Mutating a minibinder against a Cthe_2314 family HEPN domain protein

The binder covered a patch of helices and an adjoining loop on the target, a Cthe_2314 family HEPN domain-containing protein from Staphylococcaceae. This surface is rich in lysine and arginine, and the 79-residue minibinder met it mainly with its beta strands. All structures and effects here were computed by modelling, not measured.

Target: MLVNRMNLLMRNYAYTMFYYNQYIPDEVWHKSPGSIGQSVELFPNFNDEDYTKHFNFNYFSEYFFLQGFSIFELLGQLIVNLYDIKLNEDYISFHKAVNKLKSKNKTKFYELDMVRKSNEFKMASRHRNYITHNQHPQFISSGITKDGSGMVAVGIGEYTPSIKVKEIMDGMLICLEKIIEILNDKKIKLKYIRIICFV

Starting binder: MKKYSKLYVYFYEDDIVLVEFIDENGKSAGLSYEVPLKDAVKFIVDKAKEQGKDLTPEEVKNKIKSKQETGDDYIFELN

The predicted pose of the binder on its target:
């Protein structure tokens, strides 16, 4: 049920913010050695309590992203039902539902397509992908990385500071709100859709 | 190890495809990648190989080419 999943999503958001608001000094996540061959110091600004805050922040934010993308999948099912989309496969996803909407309602396709192509959605999707791999984005990895802007990180690899994770979380919520508003224009189950937006 | 049964591939933007992973129950958990069209063949071959499926670059390339003109989505079975 969509309402219950939105409530659980917002509970995980609240717990994540509880630890985030205590401040996690992870914007500097490494300190380069002064000599060749010395080890890199990780999280140089952490005190003992910051490790617990960082762990709990990561725990609840991980569930937030997983639940958020489960909600996008439910919105895909809602699109299929609202617009009577016939799928030839037994597979339904948000992206597939949006793609098939083009032949049923071009205006709604365009509006939804703009949300899924937004930077906010792309960043949330990339973060979600990294959570399911061996190299979790909220943990330090080694290697060379290049983002969409052409920036390169060399040395200890990728790490997403808590402030950036929070920005991505807020962006995902913006995407969810926009999609619900776009679908609410159909005036189907307005009561339930508006409850999700205000809970 | 998580097992996937299908890769759904569709044109997302002019030069980007979206590759979406489908589990053994026919469900997506939101695992999807924006892949530049120029890198799509290698990405699909590599991801299929991780699942134990040997797709040739030629068959992947030909399938992408055949669907590019229509914009249709397409499936690579991984079973």
């Amino acid at each position: 049920m969509l309402v219950n999943r939105m409530n659980l999503l917002m509970r995980n958001y609240a717990y994540t913010m509880f630890y985030y608001n205590q401040y996690i000094p992870d914007e500097v996540w490494h300190k380069s050695p002064g000599s060749i061959g010395q080890s890199v110091e990780l999280f140089p600004n952490f005190n003992d309590e910051d490790y617990t805050k960082h762990f709990n922040f990561n725990y609840f934010s991980e569930y937030f992203f997983l639940q958020g993308f489960s909600i996008f999948e439910l919105l895909g099912q809602l699109i299929v039902n609202l617009y009577d989309i016939k799928l030839n496969e037994d597979y339904i996803s948000f992206h597939k539902a949006v793609n098939k909407l083009k032949s049923k309602n071009k205006t709604k396709f365009y509006e939804l397509d703009m949300v899924r192509k937004s930077n906010e959605f792309k960043m949330a999707s990339r973060h979600r992908n990294y959570i399911t791999h061996n190299q979790h984005p909220q943990f330090i990895s080694s290697g060379i990385t290049k983002d969409g802007s052409g920036m390169v990180a060399v040395g200890i690899g990728e790490y997403t500071p808590s402030i950036k994770v929070k920005e991505i979380m807020d962006g995902m919520l913006i995407c969810l709100e926009k999609i619900i508003e776009i679908l609410n224009d159909k005036k189907i189950k307005l009561k339930y859709i508006r409850i999700i937006c205000f809970v | 190890m998580k097992k996937y049964s299908k890769l759904y591939v569709y044109f997302y933007e002019d030069d980007i495809v979206l590759v979406e992973f489908i589990d053994e129950n026919g469900k997506s958990a939101g695992l999807s990648y924006e892949v530049p069209l120029k890198d799509a063949v290698k990405f699909i071959v590599d991801k299929a190989k991780e699942q134990g499926k040997d797709l040739t670059p030629e068959e992947v390339k030909n399938k992408i080419k055949s669907k590019q003109e229509t914009g249709d989505d397409y499936i690579f079975e991984l079973n």

Mutations are always in the binder. Each variant was compared with the reference, the best design up to that point.

1. L18I and K27R changed a strand 2 leucine resting on target H95 and a loop lysine grazing target Y91. Predicted affinity decreased. The model could not place this variant reliably. Isoleucine branches closer to the backbone and may have fitted H95 less well, though either mutation could have been responsible.

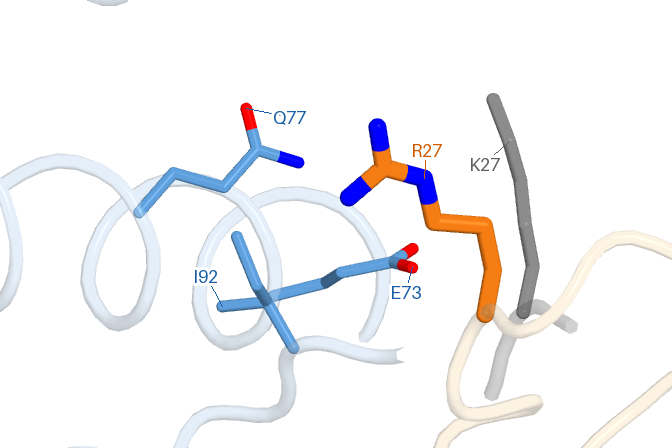
K27R near target E73, Q77 and I92, with the old side chain gray, the new one orange and target residues blue. Here and below, any dashes link polar atoms that lie close in one sampled model; the text follows the consensus of the predictions, so the two can differ.

2. Y10F removed the hydroxyl from a strand 1 ring lying against target H95 and N99. Predicted affinity increased sharply, and this became the reference. F10 kept both contacts and reached target R116, while binder Y8 and E20 also settled against H95. The site probably suited a plain ring better than a polar tip that is costly to bury.

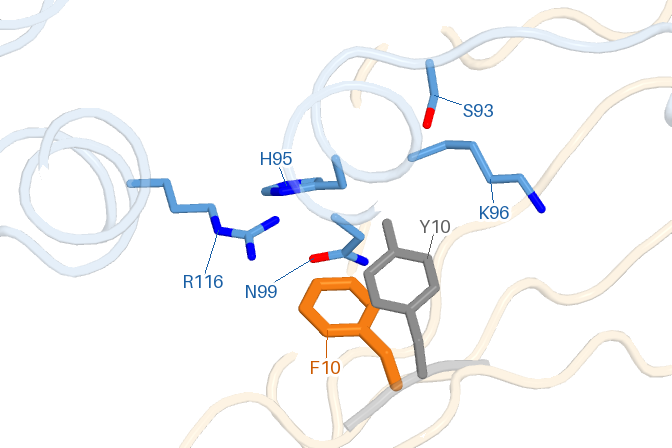
Y10F with target H95, K96, N99 and R116.

3. L31N and I75W replaced a strand 3 leucine touching target N129 and T132 and a strand 4 isoleucine touching target E89 and Y91. A large decrease in predicted affinity followed, with no dependable binding arrangement. Lost nonpolar contact at 31 or crowding at 75 could explain it.

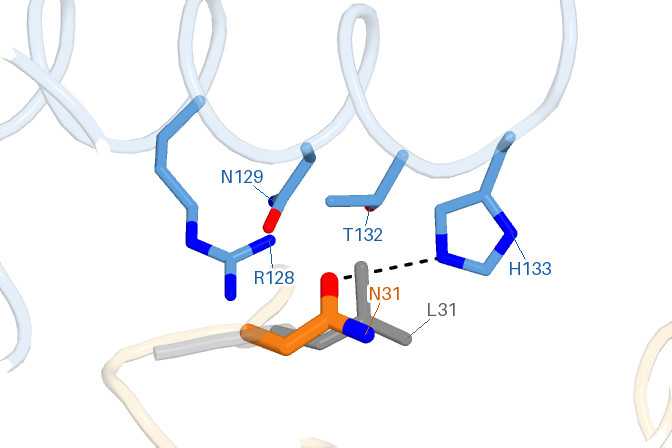
L31N beside target R128, N129, T132 and H133.

4. Y8F and E13D both fell in strand 1. Y8 lay against target Y91, H95 and K96 and hydrogen-bonded to N99, while E13 touched target K117 and formed a salt bridge with K122. Predicted affinity decreased greatly. F8 kept the packing but lost the hydrogen bond, and the shorter D13 kept the bridge but lost K117. Either loss may have mattered.

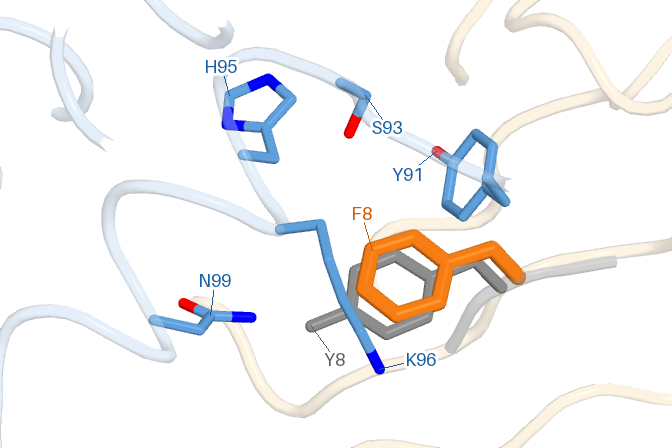
Y8F among target Y91, H95, K96 and N99.

5. Y8L and Y33D removed two tyrosines, the one bonded to target N99 and one in strand 3 that touched target N129 and hydrogen-bonded to H133. Predicted affinity dropped steeply, and the binder's placement became uncertain. Plausibly, the smaller side chains could not replace the rings' broad surfaces.

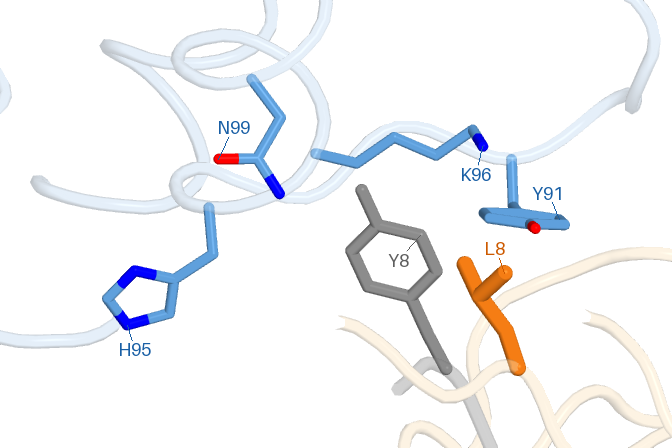
Y8L with target Y91, H95, K96 and N99.

6. E13R reversed the charge paired with target K122, and S28D altered a loop serine that brushed target E73, I92 and S93. The result was a large decrease in predicted affinity. No trustworthy complex emerged, but repulsion was a reasonable suspect, since each mutation put a charge near a like one.

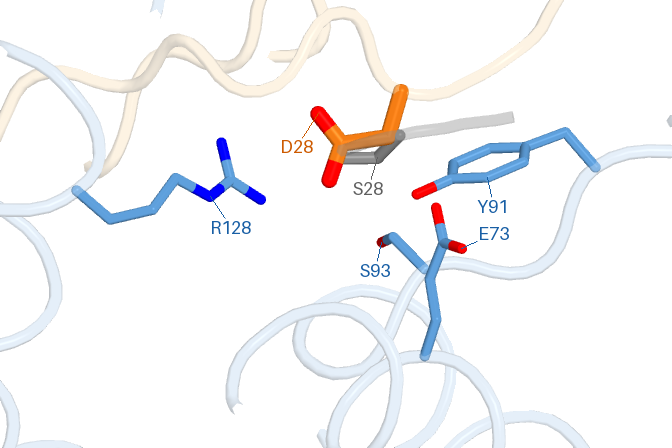
S28D near target E73, Y91, S93 and R128.

7. K6R changed a strand 1 lysine resting on target Y91, and D73N neutralized a loop aspartate at the fringe of target K96, N99 and K100. Predicted affinity decreased heavily. R6 left Y91 and only skimmed target D90, N73 stayed peripheral, and binder Y8 lost H95. Poorer packing and less attraction to the lysines may both have contributed.

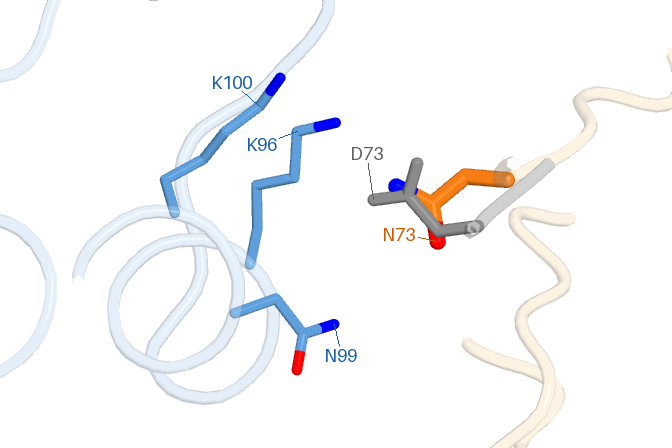
D73N with target K96, N99 and K100.

8. L18T and Y33N put small polar residues in place of the leucine on target H95 and the tyrosine on target N129 and H133. Predicted affinity fell a long way. The model found no convincing fit, perhaps because both sites lost packing surface.

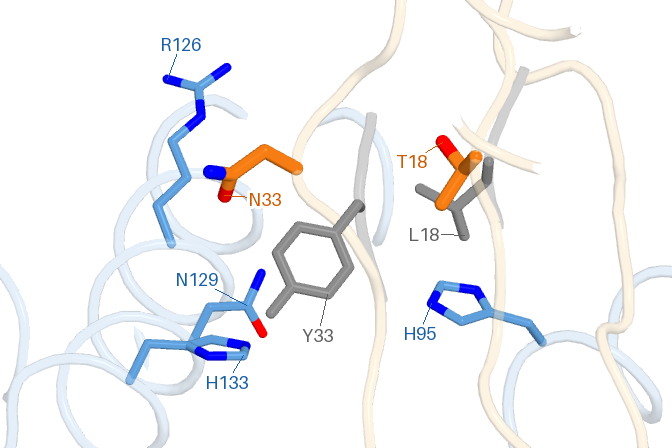
Y33N and L18T, laid onto the earlier design's pose, with target H95, R126, N129 and H133.

9. F10Y restored the hydroxyl beside target H95, N99 and R116, while E34S removed a strand 3 glutamate that touched target K122 and paired with R126. Predicted affinity decreased sharply, leaving no reliable pose. That agreed with variant 2, although losing the salt bridge may also have hurt.

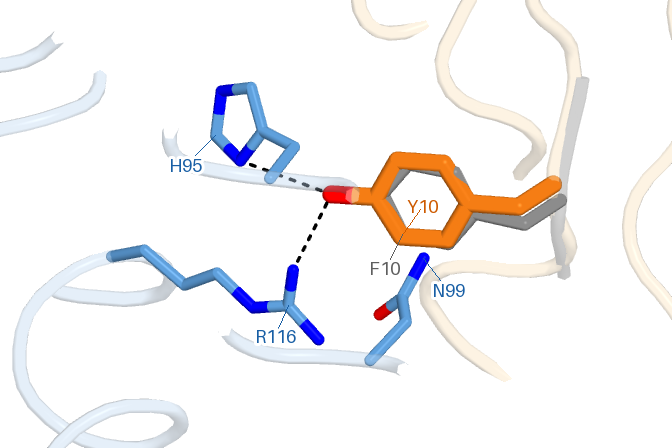
F10Y with target H95, N99 and R116.

10. Y8H and Y33Q replaced the tyrosines hydrogen-bonded to target N99 and H133, respectively. The decrease in predicted affinity was large. H8 kept its packing but bonded to target Y91 instead, and Q33 hardly reached target N129. New contacts from binder L31 and E34 apparently did not make up for tyrosine's reach.

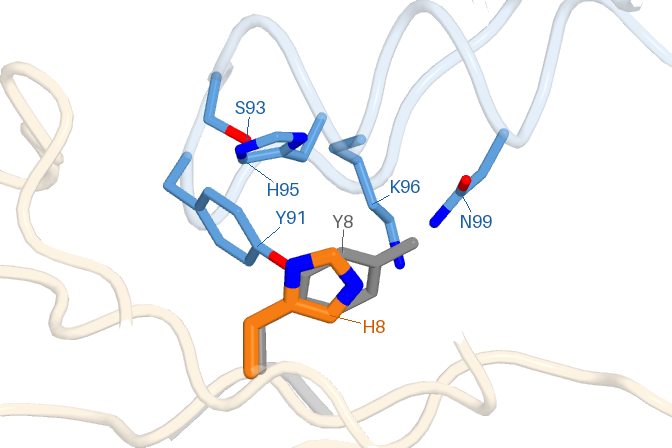
Y8H among target Y91, H95, K96 and N99.

11. Y8H and L18Q changed two residues that both leaned on target H95. Predicted affinity decreased steeply. H8 touched only target Y91 and K96, Q18 made marginal contact with H95, and binder Y12 lost its hydrogen bond to the target R116 backbone. Uncovering H95 was a likely part of the cost.

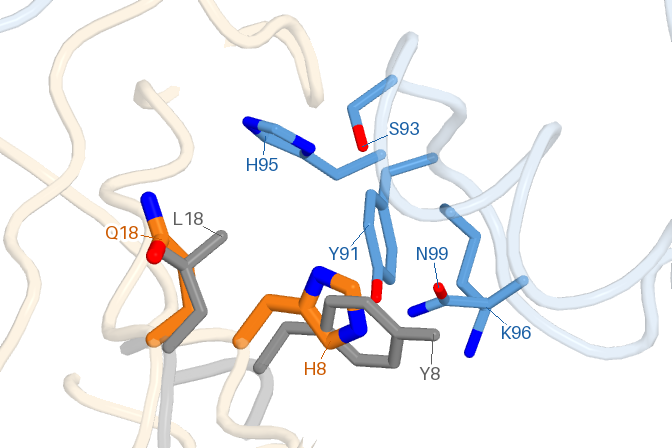
Y8H and L18Q around target Y91, H95, K96 and N99.

12. F10Y, at the ring on target H95, N99 and R116, came with Y12W. Y12, in strand 1, lay along target R116, K117 and K122 and hydrogen-bonded to the R116 backbone. Predicted affinity fell substantially. Y10 shifted from H95 and R116 toward target Y91 and K96, while W12 reached H95 but lost K122 and the R116 bond. The larger side chains seemed to disturb the strand's fit.

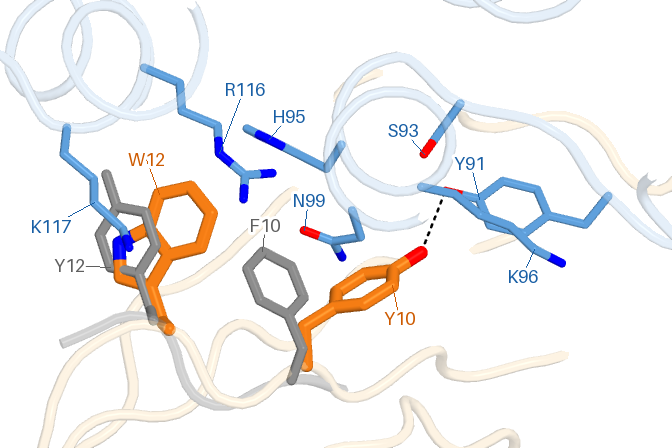
Y12W and F10Y with target Y91, H95, K96, N99, R116 and K117.

13. G26N added a side chain to a loop glycine skirting target D90, Y91 and I92, and I75T changed the isoleucine on target E89 and Y91. Predicted affinity increased, and both mutations entered the reference. N26 hydrogen-bonded to D90 and packed against Y91, T75 hydrogen-bonded to Y91, and binder D73 paired with target K100. Small polar groups probably suited this loop, though the credit could not be divided.

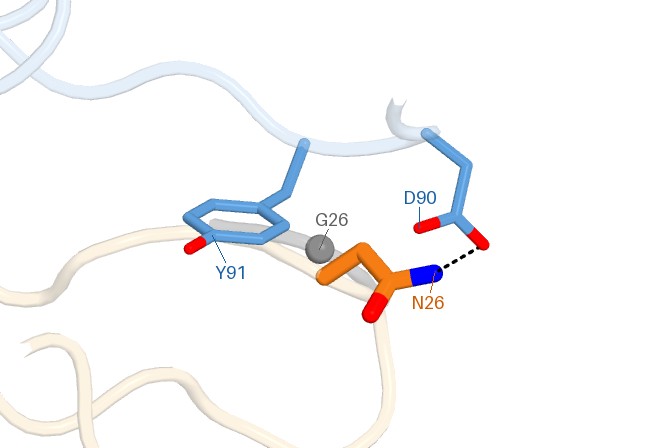
G26N beside target D90 and Y91.

14. E34Q and D73S removed two negative charges, the first now paired with target K122 and R126, the second with target K100. Predicted affinity decreased. Q34 still touched K122 and S73 grazed target N99, but the salt bridges were gone, the simplest explanation on such a basic surface.

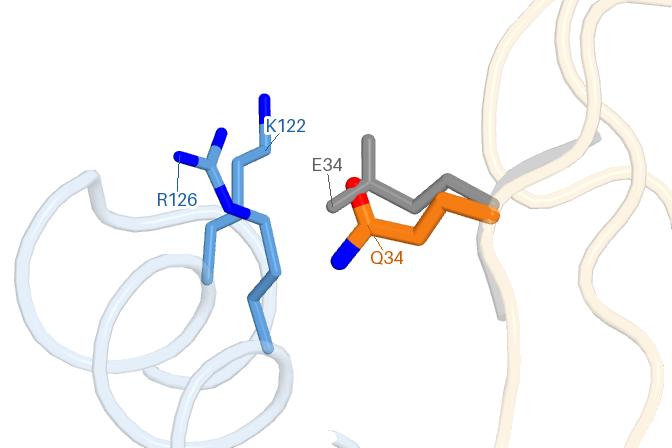
E34Q with target K122 and R126.

15. Y8S and E13T shortened the tyrosine on target Y91, K96 and N99 and the glutamate on target K117 and K122. Predicted affinity decreased greatly. S8 reached only Y91, T13 held no lasting contact, and salt bridges to target R126 and K100 also vanished. Both replacements were probably too short, and T13 lacked the charge.

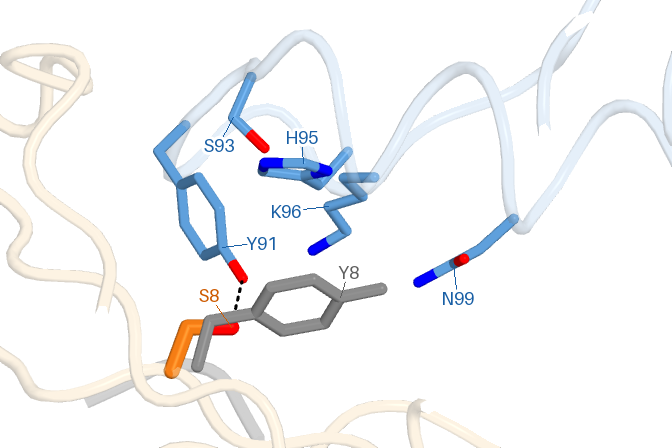
Y8S with target Y91, H95, K96 and N99.

16. N26H changed the asparagine that hydrogen-bonded to target D90 and touched Y91. Predicted affinity stayed about level, and the reference was kept. H26 packed against both without the hydrogen bond, which suggested that this bond was not essential.

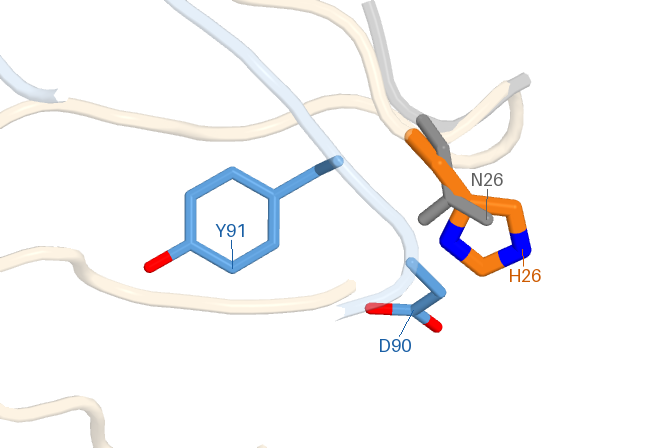
N26H beside target D90 and Y91.

17. Y4L replaced a loop tyrosine in glancing contact with target T132. Predicted affinity was essentially unchanged, so the reference stood. L4 made no persistent contact, and this position likely contributed little.

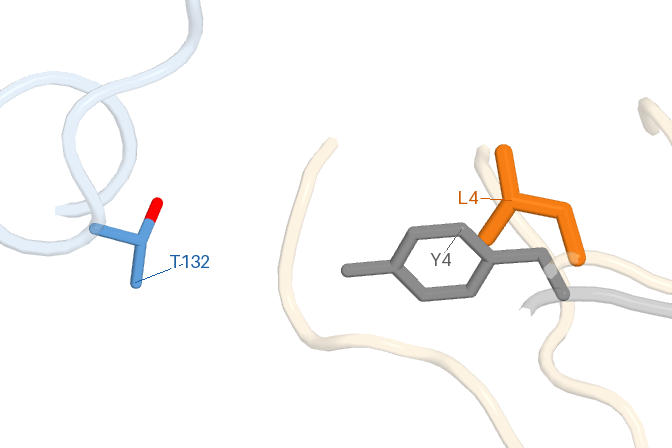
Y4L near target T132.

18. E20D shortened a strand 2 glutamate that hydrogen-bonded to target S93 but sat close to the like-charged target E73. A29P changed a loop alanine whose backbone bonded to target R128. Predicted affinity increased, making this the reference. Both hydrogen bonds survived, D20 no longer crowded E73, and binder S28 gained a hydrogen bond to E73. Less repulsion, a loop stiffened by proline, or both may have helped.

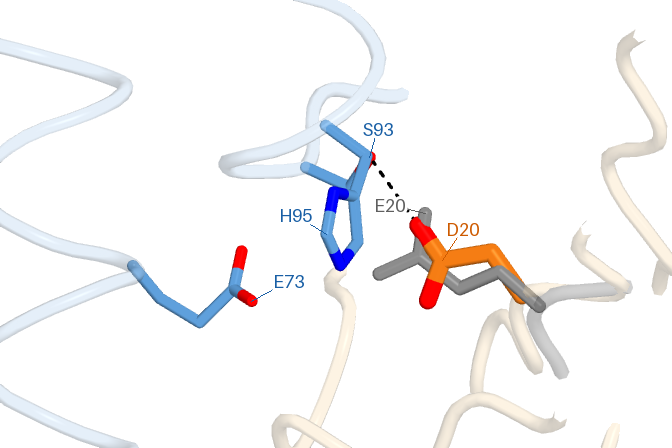
E20D with target E73, S93 and H95.

The best design was variant 18, carrying Y10F, E20D, G26N, A29P and I75T. Its interface was modelled with confidence, and its predicted affinity was far above the start's.

Final binder: MKKYSKLYVFFYEDDIVLVDFIDENNKSPGLSYEVPLKDAVKFIVDKAKEQGKDLTPEEVKNKIKSKQETGDDYTFELN

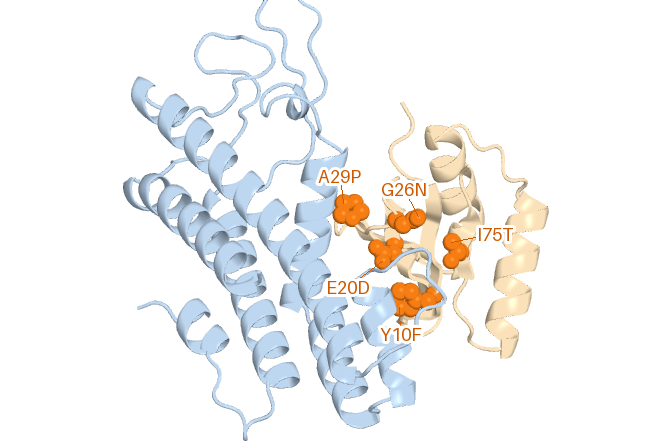
The final complex, target pale blue and binder pale orange, with side chains that differ from the start as orange spheres.

The predictions favored an aromatic strand 1: F10 against target H95, N99 and R116, flanked by Y8 and Y12, whose hydroxyls could reach N99 and the R116 backbone. They also favored keeping binder L18 on target H95, L31 and Y33 on target N129, and K6 on target Y91.

Around these, the preferred designs had acids at binder positions 13, 34 and 73, facing target K122, R126 and K100. They also carried a shorter acid at 20, proline at 29, and polar residues at 26 and 75 beside target Y91.

The predictions argued against a hydroxyl at 10, shrinking the packing residues, removing those acids, or placing negative charge close to target E73. Only Y10F was isolated as a gain, so the other preferences rested on paired mutations and were less certain.